Designing a minibinder for the metallothiol transferase FosB

The target is the metallothiol transferase FosB from Hyphomicrobiales.

Target sequence: MDAPGINGIVETAVYVDDFASAHDFYGEFLGLRRVVEGERMHGYDVGPNQMLLVFRRGVCREDVESPYGMVPGHSTDGPSHFAFAISRSALIEWREYLEEKKVAISSEVRWPQGGVSLFFHDPFGNVVELATPGLWPNYQD

Starting binder sequence: GEEEVERLLRETEIALEFMKRKIREGKADRDIKNLYEAMKEFYEKYKEIPTPAAIKVLRVMVRLAAMGMGFSSLNVNAVIRAR

Modelled complex:
Amino acid sequence: MDAPGINGIVETAVYVDDFASAHDFYGEFLGLRRVVEGERMHGYDVGPNQMLLVFRRGVCREDVESPYGMVPGHSTDGPSHFAFAISRSALIEWREYLEEKKVAISSEVRWPQGGVSLFFHDPFGNVVELATPGLWPNYQD
Amino acid sequence: GEEEVERLLRETEIALEFMKRKIREGKADRDIKNLYEAMKEFYEKYKEIPTPAAIKVLRVMVRLAAMGMGFSSLNVNAVIRAR
Repeated sequence: MDAPGINGIVETAVYVDDFASAHDFYGEFLGLRRVVEGERMHGYDVGPNQMLLVFRRGVCREDVESPYGMVPGHSTDGPSHFAFAISRSALIEWREYLEEKKVAISSEVRWPQGGVSLFFHDPFGNVVELATPGLWPNYQD
Repeated sequence: GEEEVERLLRETEIALEFMKRKIREGKADRDIKNLYEAMKEFYEKYKEIPTPAAIKVLRVMVRLAAMGMGFSSLNVNAVIRAR
């Protein structure tokens, strides 16, 4: 039997030490709409079928019981990395916006397939990337 | 369809009974108590004639229950606008 197939990634987890600072960055600065707040997790809408889940570091280590089964625990101790998609036409505006807001661009990379990435950090050291089409062969105009 | 809504209502009832038990046993935090109360209010108001907006909100509440979470605040407008 072959693997039945996977259709994509529907959520990404990021771990933070403080929800207020996380919201200043992901909600206010990046403009993501917060859908839910709780003691252990805040959820943000990123786009169709895509959520960013912001977890307080260390509070989800243990499995939890739910009405529908057990949910395994999860955590990380260090910074992680993920990328948001932006259009090519938005690249200049994002550069200007990052400069205006005094967010240091750690790196700007032009990829062999023609895409551009802007790298910076959230307040917790996580590496955030804004990437245009032209990054991966399956991420093109 | 009607079958998807009927399933959602049954899932809502399952989640409500689970959270009610946790609350009765003293094992529910504030977030779970908030979810229980909000989900119960939504279910009672919309179980007979659920609107598309109410269905979206109930789905998020069921999802939170399924994660073993709850909320201190839910942005209903953001949920309704979600793509």

Every structure and change in binding described here is a computer prediction, and none has been measured.

Step 1. Problem: With the starting binder as the parent sequence, what does N75→F do in the loop after the binder's strand? Solution: Predicted binding is essentially unchanged, so N75 stays. Both residues form a backbone hydrogen bond with target V35. Phenylalanine gives up a hydrogen bond to the backbone of target R34 but lies along the target from R34 to E37, while binder V79 gains contact with target V35. The added packing may simply offset the lost bond.

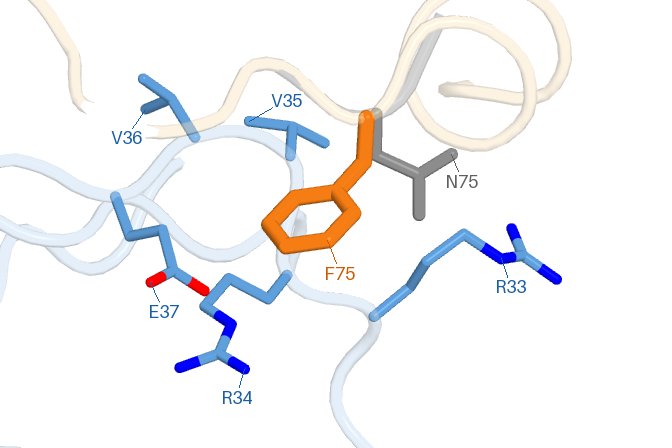
N75→F is shown with the old side chain in gray, the new one in orange and target residues R33 to E37 in blue. The close-ups each come from a single predicted structure, whose polar contacts are dashed; the discussion ignores those that don't recur across predictions.

Step 2. Problem: How does the binder respond to A15→G, which removes a methyl group from its first helix? Solution: The predicted effect is neutral, and the mutation is not kept. Alanine only grazes target P67 and Y68, so there is probably little packing to lose. Glycine makes a backbone hydrogen bond to target Y68, which brings no net advantage.

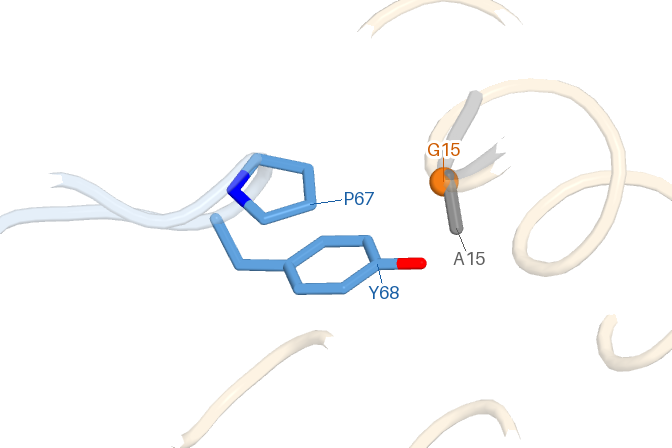
A15→G is shown beside target P67 and Y68.

Step 3. Problem: What if the same position takes a large aromatic side chain, as in A15→F? Solution: The variant is inferior by the score, and A15 remains. No reliable model of the complex emerges, so there are no new contacts to compare. One possibility is that the space beside target P67 and Y68 accommodates a methyl group more easily than a ring.

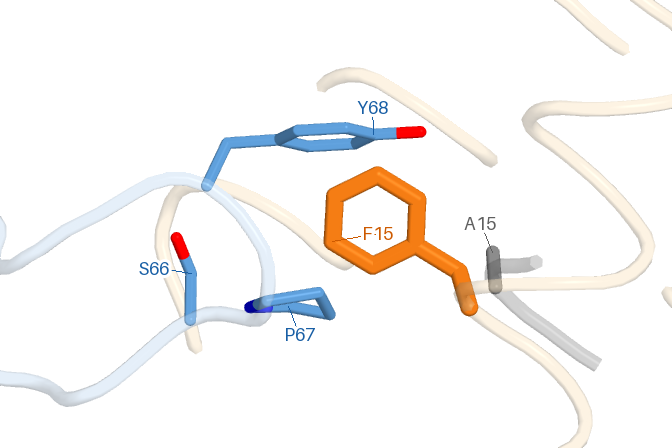
A15→F is shown with target S66, P67 and Y68.

Step 4. Problem: What follows from S73→N, which exchanges a hydroxyl for an amide on the binder's strand? Solution: Predicted binding is improved, and N73 enters the parent sequence. Serine already rests against target E37 and pairs with it backbone to backbone. Asparagine keeps both interactions and adds another hydrogen bond to that glutamate. Its longer side chain plausibly places a donor where serine cannot reach.

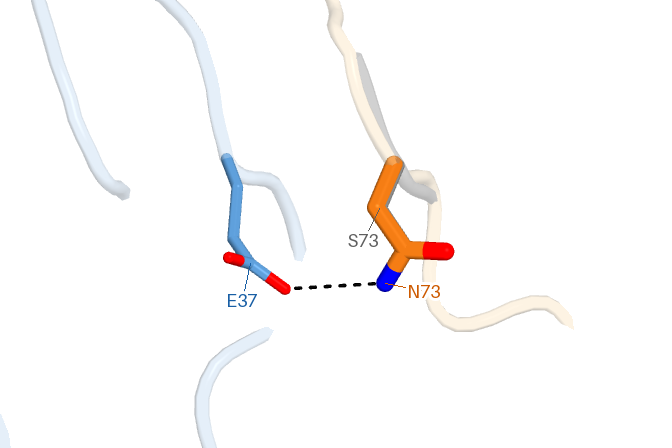
S73→N is shown next to target E37.

Step 5. Problem: How does M19→H, in the binder's first helix, compare with the parent sequence? Solution: It gives a predicted gain and is carried forward. Methionine has no consistent contact with the target, whereas histidine sits against target P67, and aromatic rings often pack well on proline. Binder A15 also meets that proline and binder F71 meets target V36, although a salt bridge from binder R21 to target E65 is lost. The benefit may therefore reflect a wider adjustment of the interface.

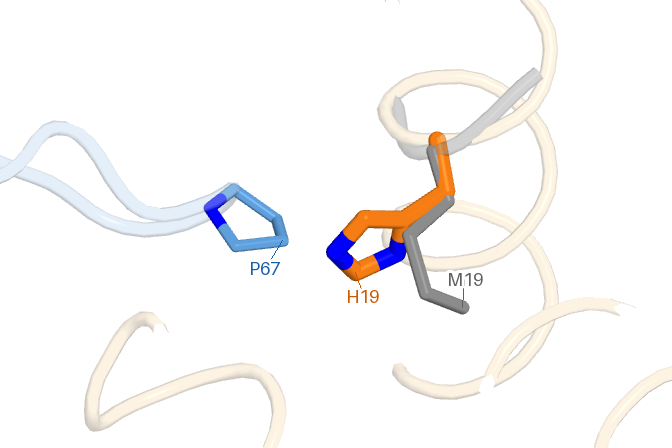
M19→H is shown with target P67.

Step 6. Problem: What happens when F18→Q puts a polar amide in place of a ring on the first helix? Solution: The predicted loss is large, and F18 is retained. In the parent sequence, phenylalanine spreads across target E65, S66 and P67. The variant cannot be placed on the target with confidence, but a narrow, flexible glutamine seems unlikely to replace that broad nonpolar surface.

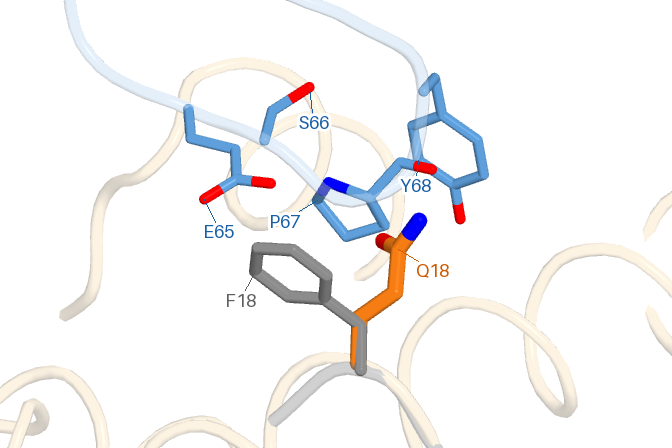
F18→Q is laid onto the parent sequence's pose, beside target E65, S66, P67 and Y68.

Step 7. Problem: What is the effect of L74→V, a swap between hydrophobic residues on the binder's strand? Solution: Predicted binding is sharply reduced, so L74 stays. Leucine touches both V35 and V36 of the target. The shorter valine reaches only V36, and binder F71 loses its own contact with that residue. Valine generally suits strands, which suggests that side-chain reach and shape matter more here than strand preference.

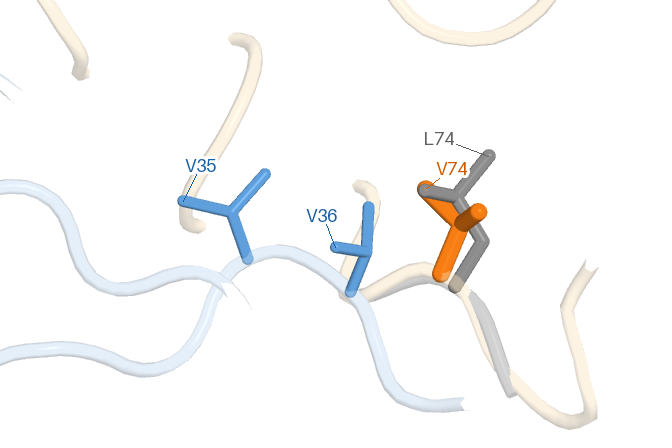
L74→V is shown against target V35 and V36.

Step 8. Problem: How does G68→L fare in the loop following the binder's third helix? Solution: It is far inferior by the score and is discarded. Glycine makes a backbone hydrogen bond to target R40, while the variant yields no trustworthy arrangement of the two proteins. The loop may need backbone angles that glycine adopts most easily, or it may lack room for a side chain.

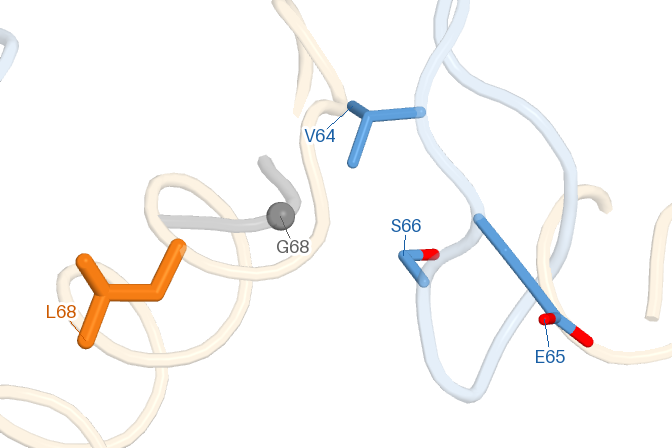
G68→L is overlaid on the parent sequence's pose, with target V64, E65 and S66.

Step 9. Problem: What does a positive charge on the first helix do when introduced by F18→K? Solution: The predicted effect is strongly negative, and F18 again stays. Lysine could in principle pair with target E65, but the modelled complex is too uncertain to show any such bridge. Together with the glutamine result, this points to a need for the ring's packing across target E65 to P67.

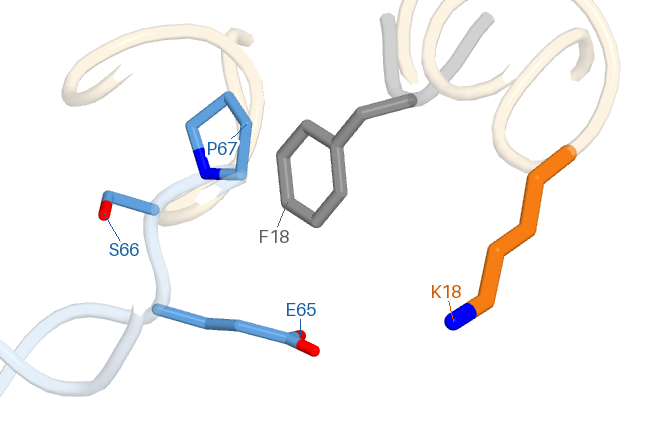
F18→K is placed on the parent sequence's pose, near target E65, S66 and P67.

Step 10. Problem: In the binder's second helix, what comes of D31→Y? Solution: A large predicted loss results, so the mutation is dropped. Aspartate lies close to the like charge of target E39, yet it packs against that residue and forms a hydrogen bond to its backbone. Tyrosine keeps only the packing. Binder H19, M69 and F71 also lose contact with target P67, F55 and V36, respectively. New contacts, including a backbone bond between binder G70 and target E39, apparently do not compensate.

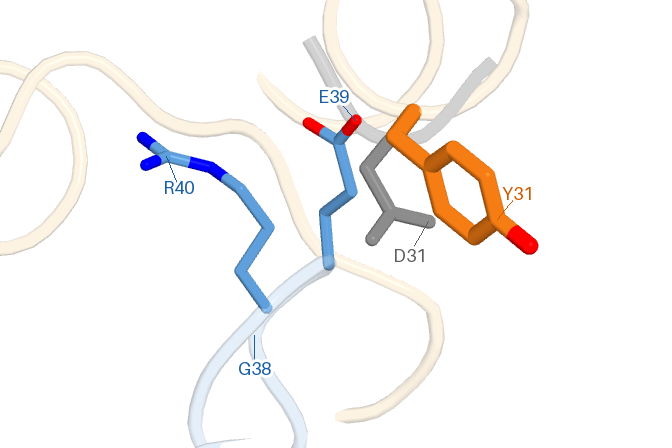
D31→Y is shown with target G38, E39 and R40.

Step 11. Problem: How does the branched side chain of M69→L affect the loop before the binder's strand? Solution: Predicted binding is about the same, and M69 is kept. Methionine touches target R40, M41 and F55. Leucine holds on to R40 and M41 but misses F55, and binder M67 loses contact with target M41. The packing that remains appears to be sufficient.

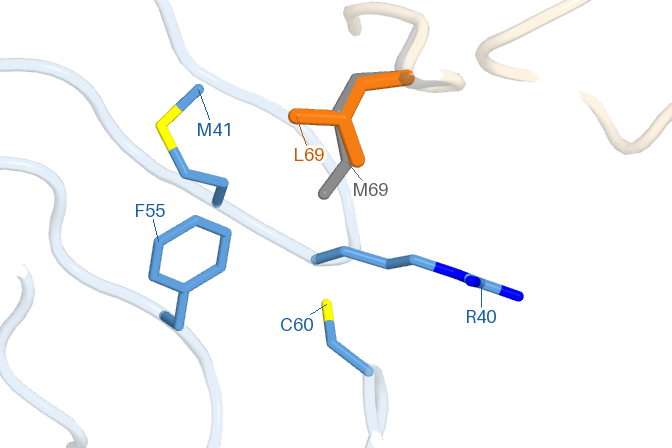
M69→L is shown among target R40, M41, F55 and C60.

Step 12. Problem: What does reversing a charge in the second helix with D31→K do? Solution: Predicted binding is greatly reduced, and D31 remains. Lysine removes the like-charge pairing with target E39 and still touches it, but forms no salt bridge and loses the hydrogen bond to its backbone. Binder H19, M69 and F71 shed the same contacts as with tyrosine, while binder V60 and M67 gain some. Both mutations suggest that aspartate's hydrogen bond helps seat the binder and outweighs the repulsion.

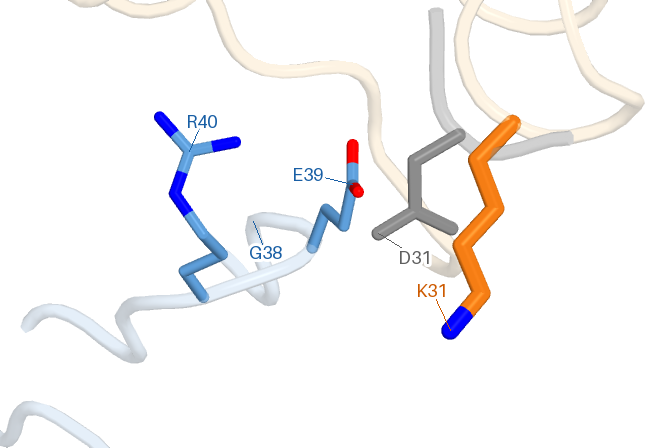
D31→K is shown beside target G38, E39 and R40.

Step 13. Problem: What is the result of E11→L, which trades a charged residue for a nonpolar one in the binder's first helix? Solution: The predicted effect is positive, and L11 joins the parent sequence. Either residue lies against target Y68 and makes a backbone hydrogen bond to it, while binder H19 and A78 lose contact with target P67 and V35, respectively. The contacts thus do not explain the gain, though leucine may be a more suitable neighbor for the tyrosine ring.

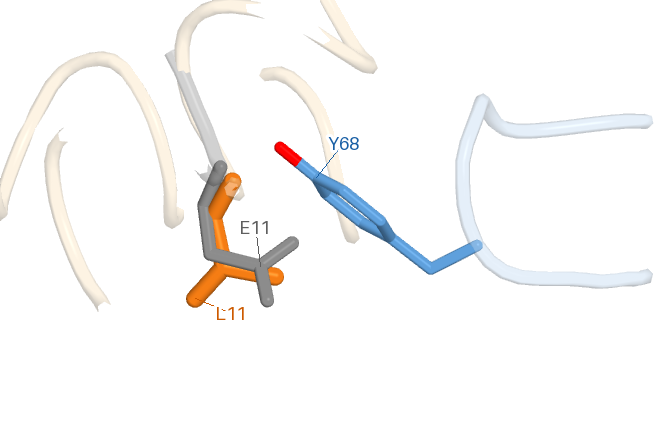
The binder mutation E11→L is shown next to target Y68.

Step 14. Problem: How does the design respond to F71→E, just before the binder's strand? Solution: It is far inferior by the score, so F71 stays. Phenylalanine covers the nonpolar side chain of target V36, and the glutamate variant has no dependable placement on the target. A charged group is probably a poor substitute here, since it would have to shed water to lie against valine.

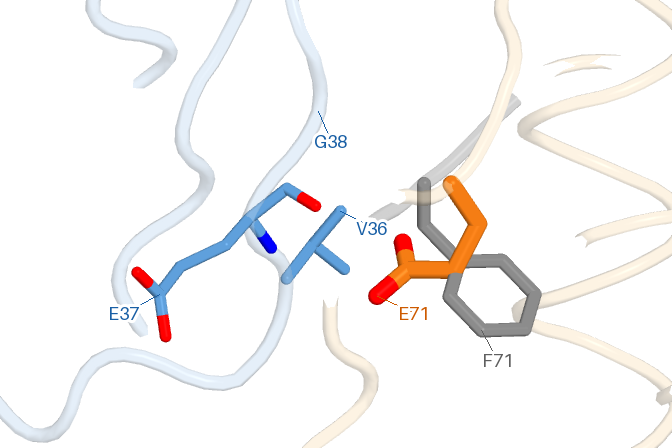
F71→E is shown with target V36, E37 and G38.

Step 15. Problem: What does lengthening a side chain in the third helix with V62→L do? Solution: There is no appreciable predicted change, and V62 is retained. Valine packs against target Y68, whereas leucine only brushes it despite being larger. Extra length need not bring closer contact, and this position seems to tolerate some variation in nonpolar shape.

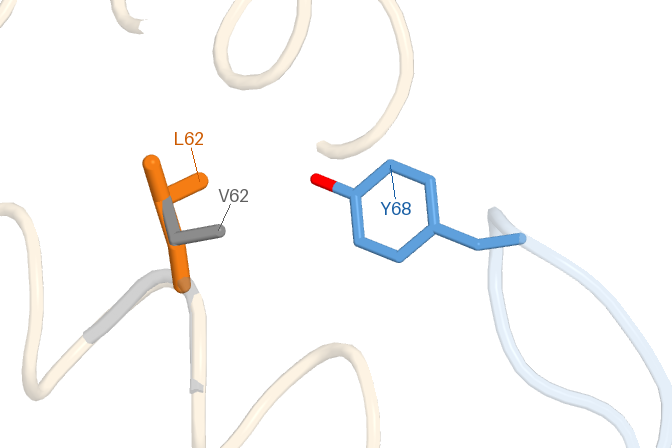
V62→L is shown near target Y68.

Step 16. Problem: Near the binder's C terminus, what is the effect of A82→M? Solution: The variant is superior by the score and becomes the parent sequence. Alanine makes no lasting contact with the target, but methionine reaches target V35 and M51, and binder A78 regains its contact with V35. A long, flexible, nonpolar side chain probably covers a hydrophobic patch that alanine leaves open.

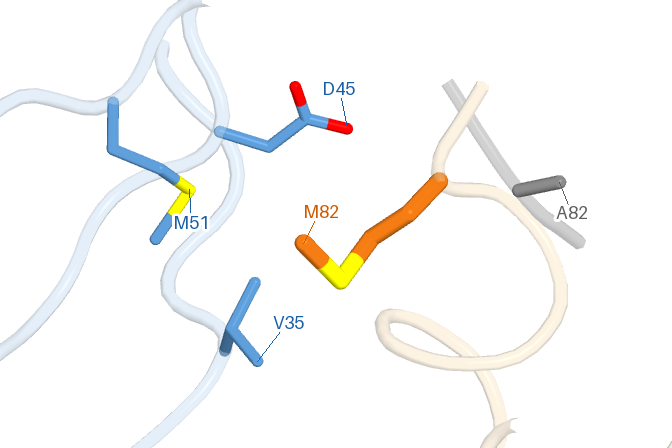
A82→M is shown with target V35, D45 and M51.

Step 17. Problem: What happens when F71→R puts a long, positively charged side chain before the binder's strand? Solution: The predicted effect is negative, and F71 is kept. Arginine still rests on target V36, as phenylalanine does, so the contacts alone do not account for the loss. Its hydrocarbon stem may partly stand in for the ring, which would fit a milder setback than that of glutamate.

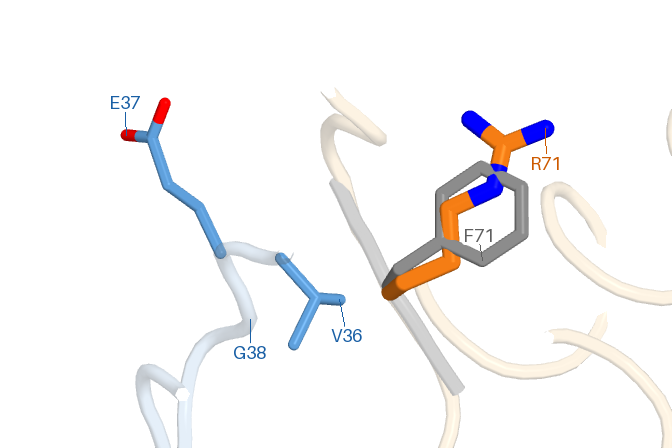
F71→R is shown beside target V36, E37 and G38.

Step 18. Problem: How does A15→Y, in the first helix, compare with the parent sequence? Solution: Predicted binding is reduced, so A15 stays. Alanine touches target P67, and tyrosine extends to target Y68 as well. However, Y68 loses its hydrogen bond from the backbone of binder L11 and its packing with binder V62. A like-charge approach between binder D29 and target E39 also disappears, without rescuing the variant. As with phenylalanine, a bulky ring may crowd this target loop.

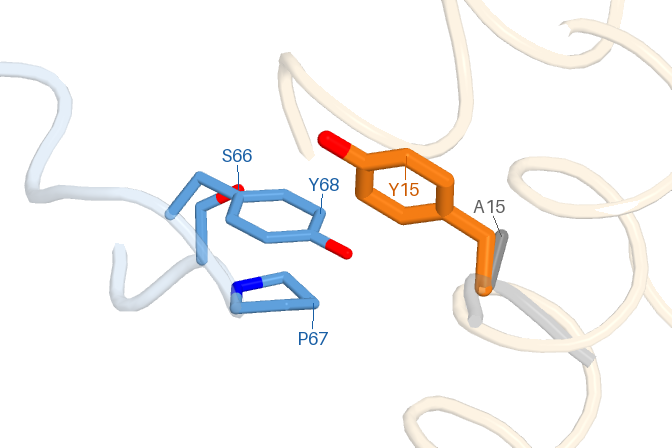
A15→Y is shown with target S66, P67 and Y68.

Step 19. Problem: What does K22→H do farther along the first helix? Solution: Predicted binding is effectively unchanged, and K22 remains. Lysine forms a salt bridge with target E65, which the shorter, mostly neutral histidine scarcely reaches. The bridge seems to contribute little, perhaps because water competes for both charges.

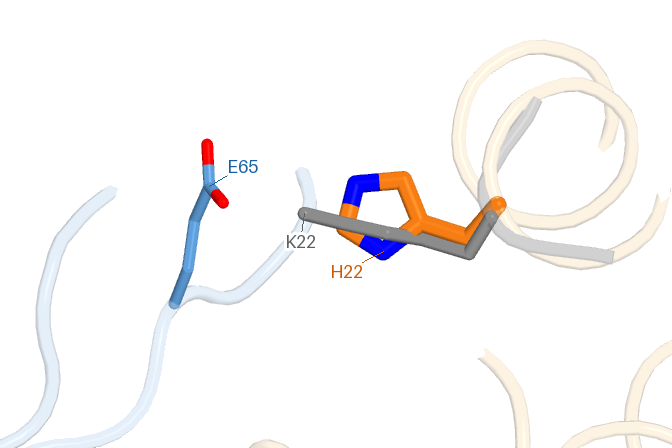
K22→H is shown next to target E65.

The best design overall is the parent sequence from step 16, carrying E11→L + M19→H + S73→N + A82→M. It is far superior to the starting binder by the score, and its interface is predicted with confidence.

Final binder sequence: GEEEVERLLRLTEIALEFHKRKIREGKADRDIKNLYEAMKEFYEKYKEIPTPAAIKVLRVMVRLAAMGMGFSNLNVNAVIRMR

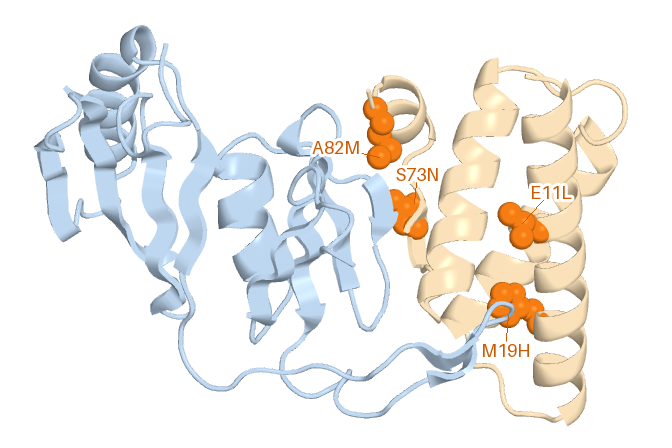
The whole final complex is shown with the target in pale blue, the binder in pale orange and the side chains that differ from the start as orange spheres.

Against this target, the predictions favor backbone pairing with the strand at V35 to E37, surrounded by nonpolar packing. Binder S72, N73 and N75 supply the pairing, and the amide of N73 adds a bond to target E37. Around target V35, V36 and M51, the preferred binder residues are an aromatic F71, a leucine at 74 and a long hydrophobic M82.

At target E65 to Y68, the predictions favor a ring at binder position 18, leucine at 11 and a small residue at 15. Histidine is preferred to methionine at 19, although its contact with target P67 does not persist. Near target E39 and R40, they favor binder D31 and G68, each of which makes a hydrogen bond there.

The changes to avoid, going by the predicted losses, are polar or charged replacements for binder F18, charges at 71, aromatic bulk at 15, leucine at 68 and valine at 74. Replacing binder D31 merely because it sits near another acid is also disfavored. Binder positions 22, 62, 69 and 75 each tolerate the one alternative tried, with no predicted gain.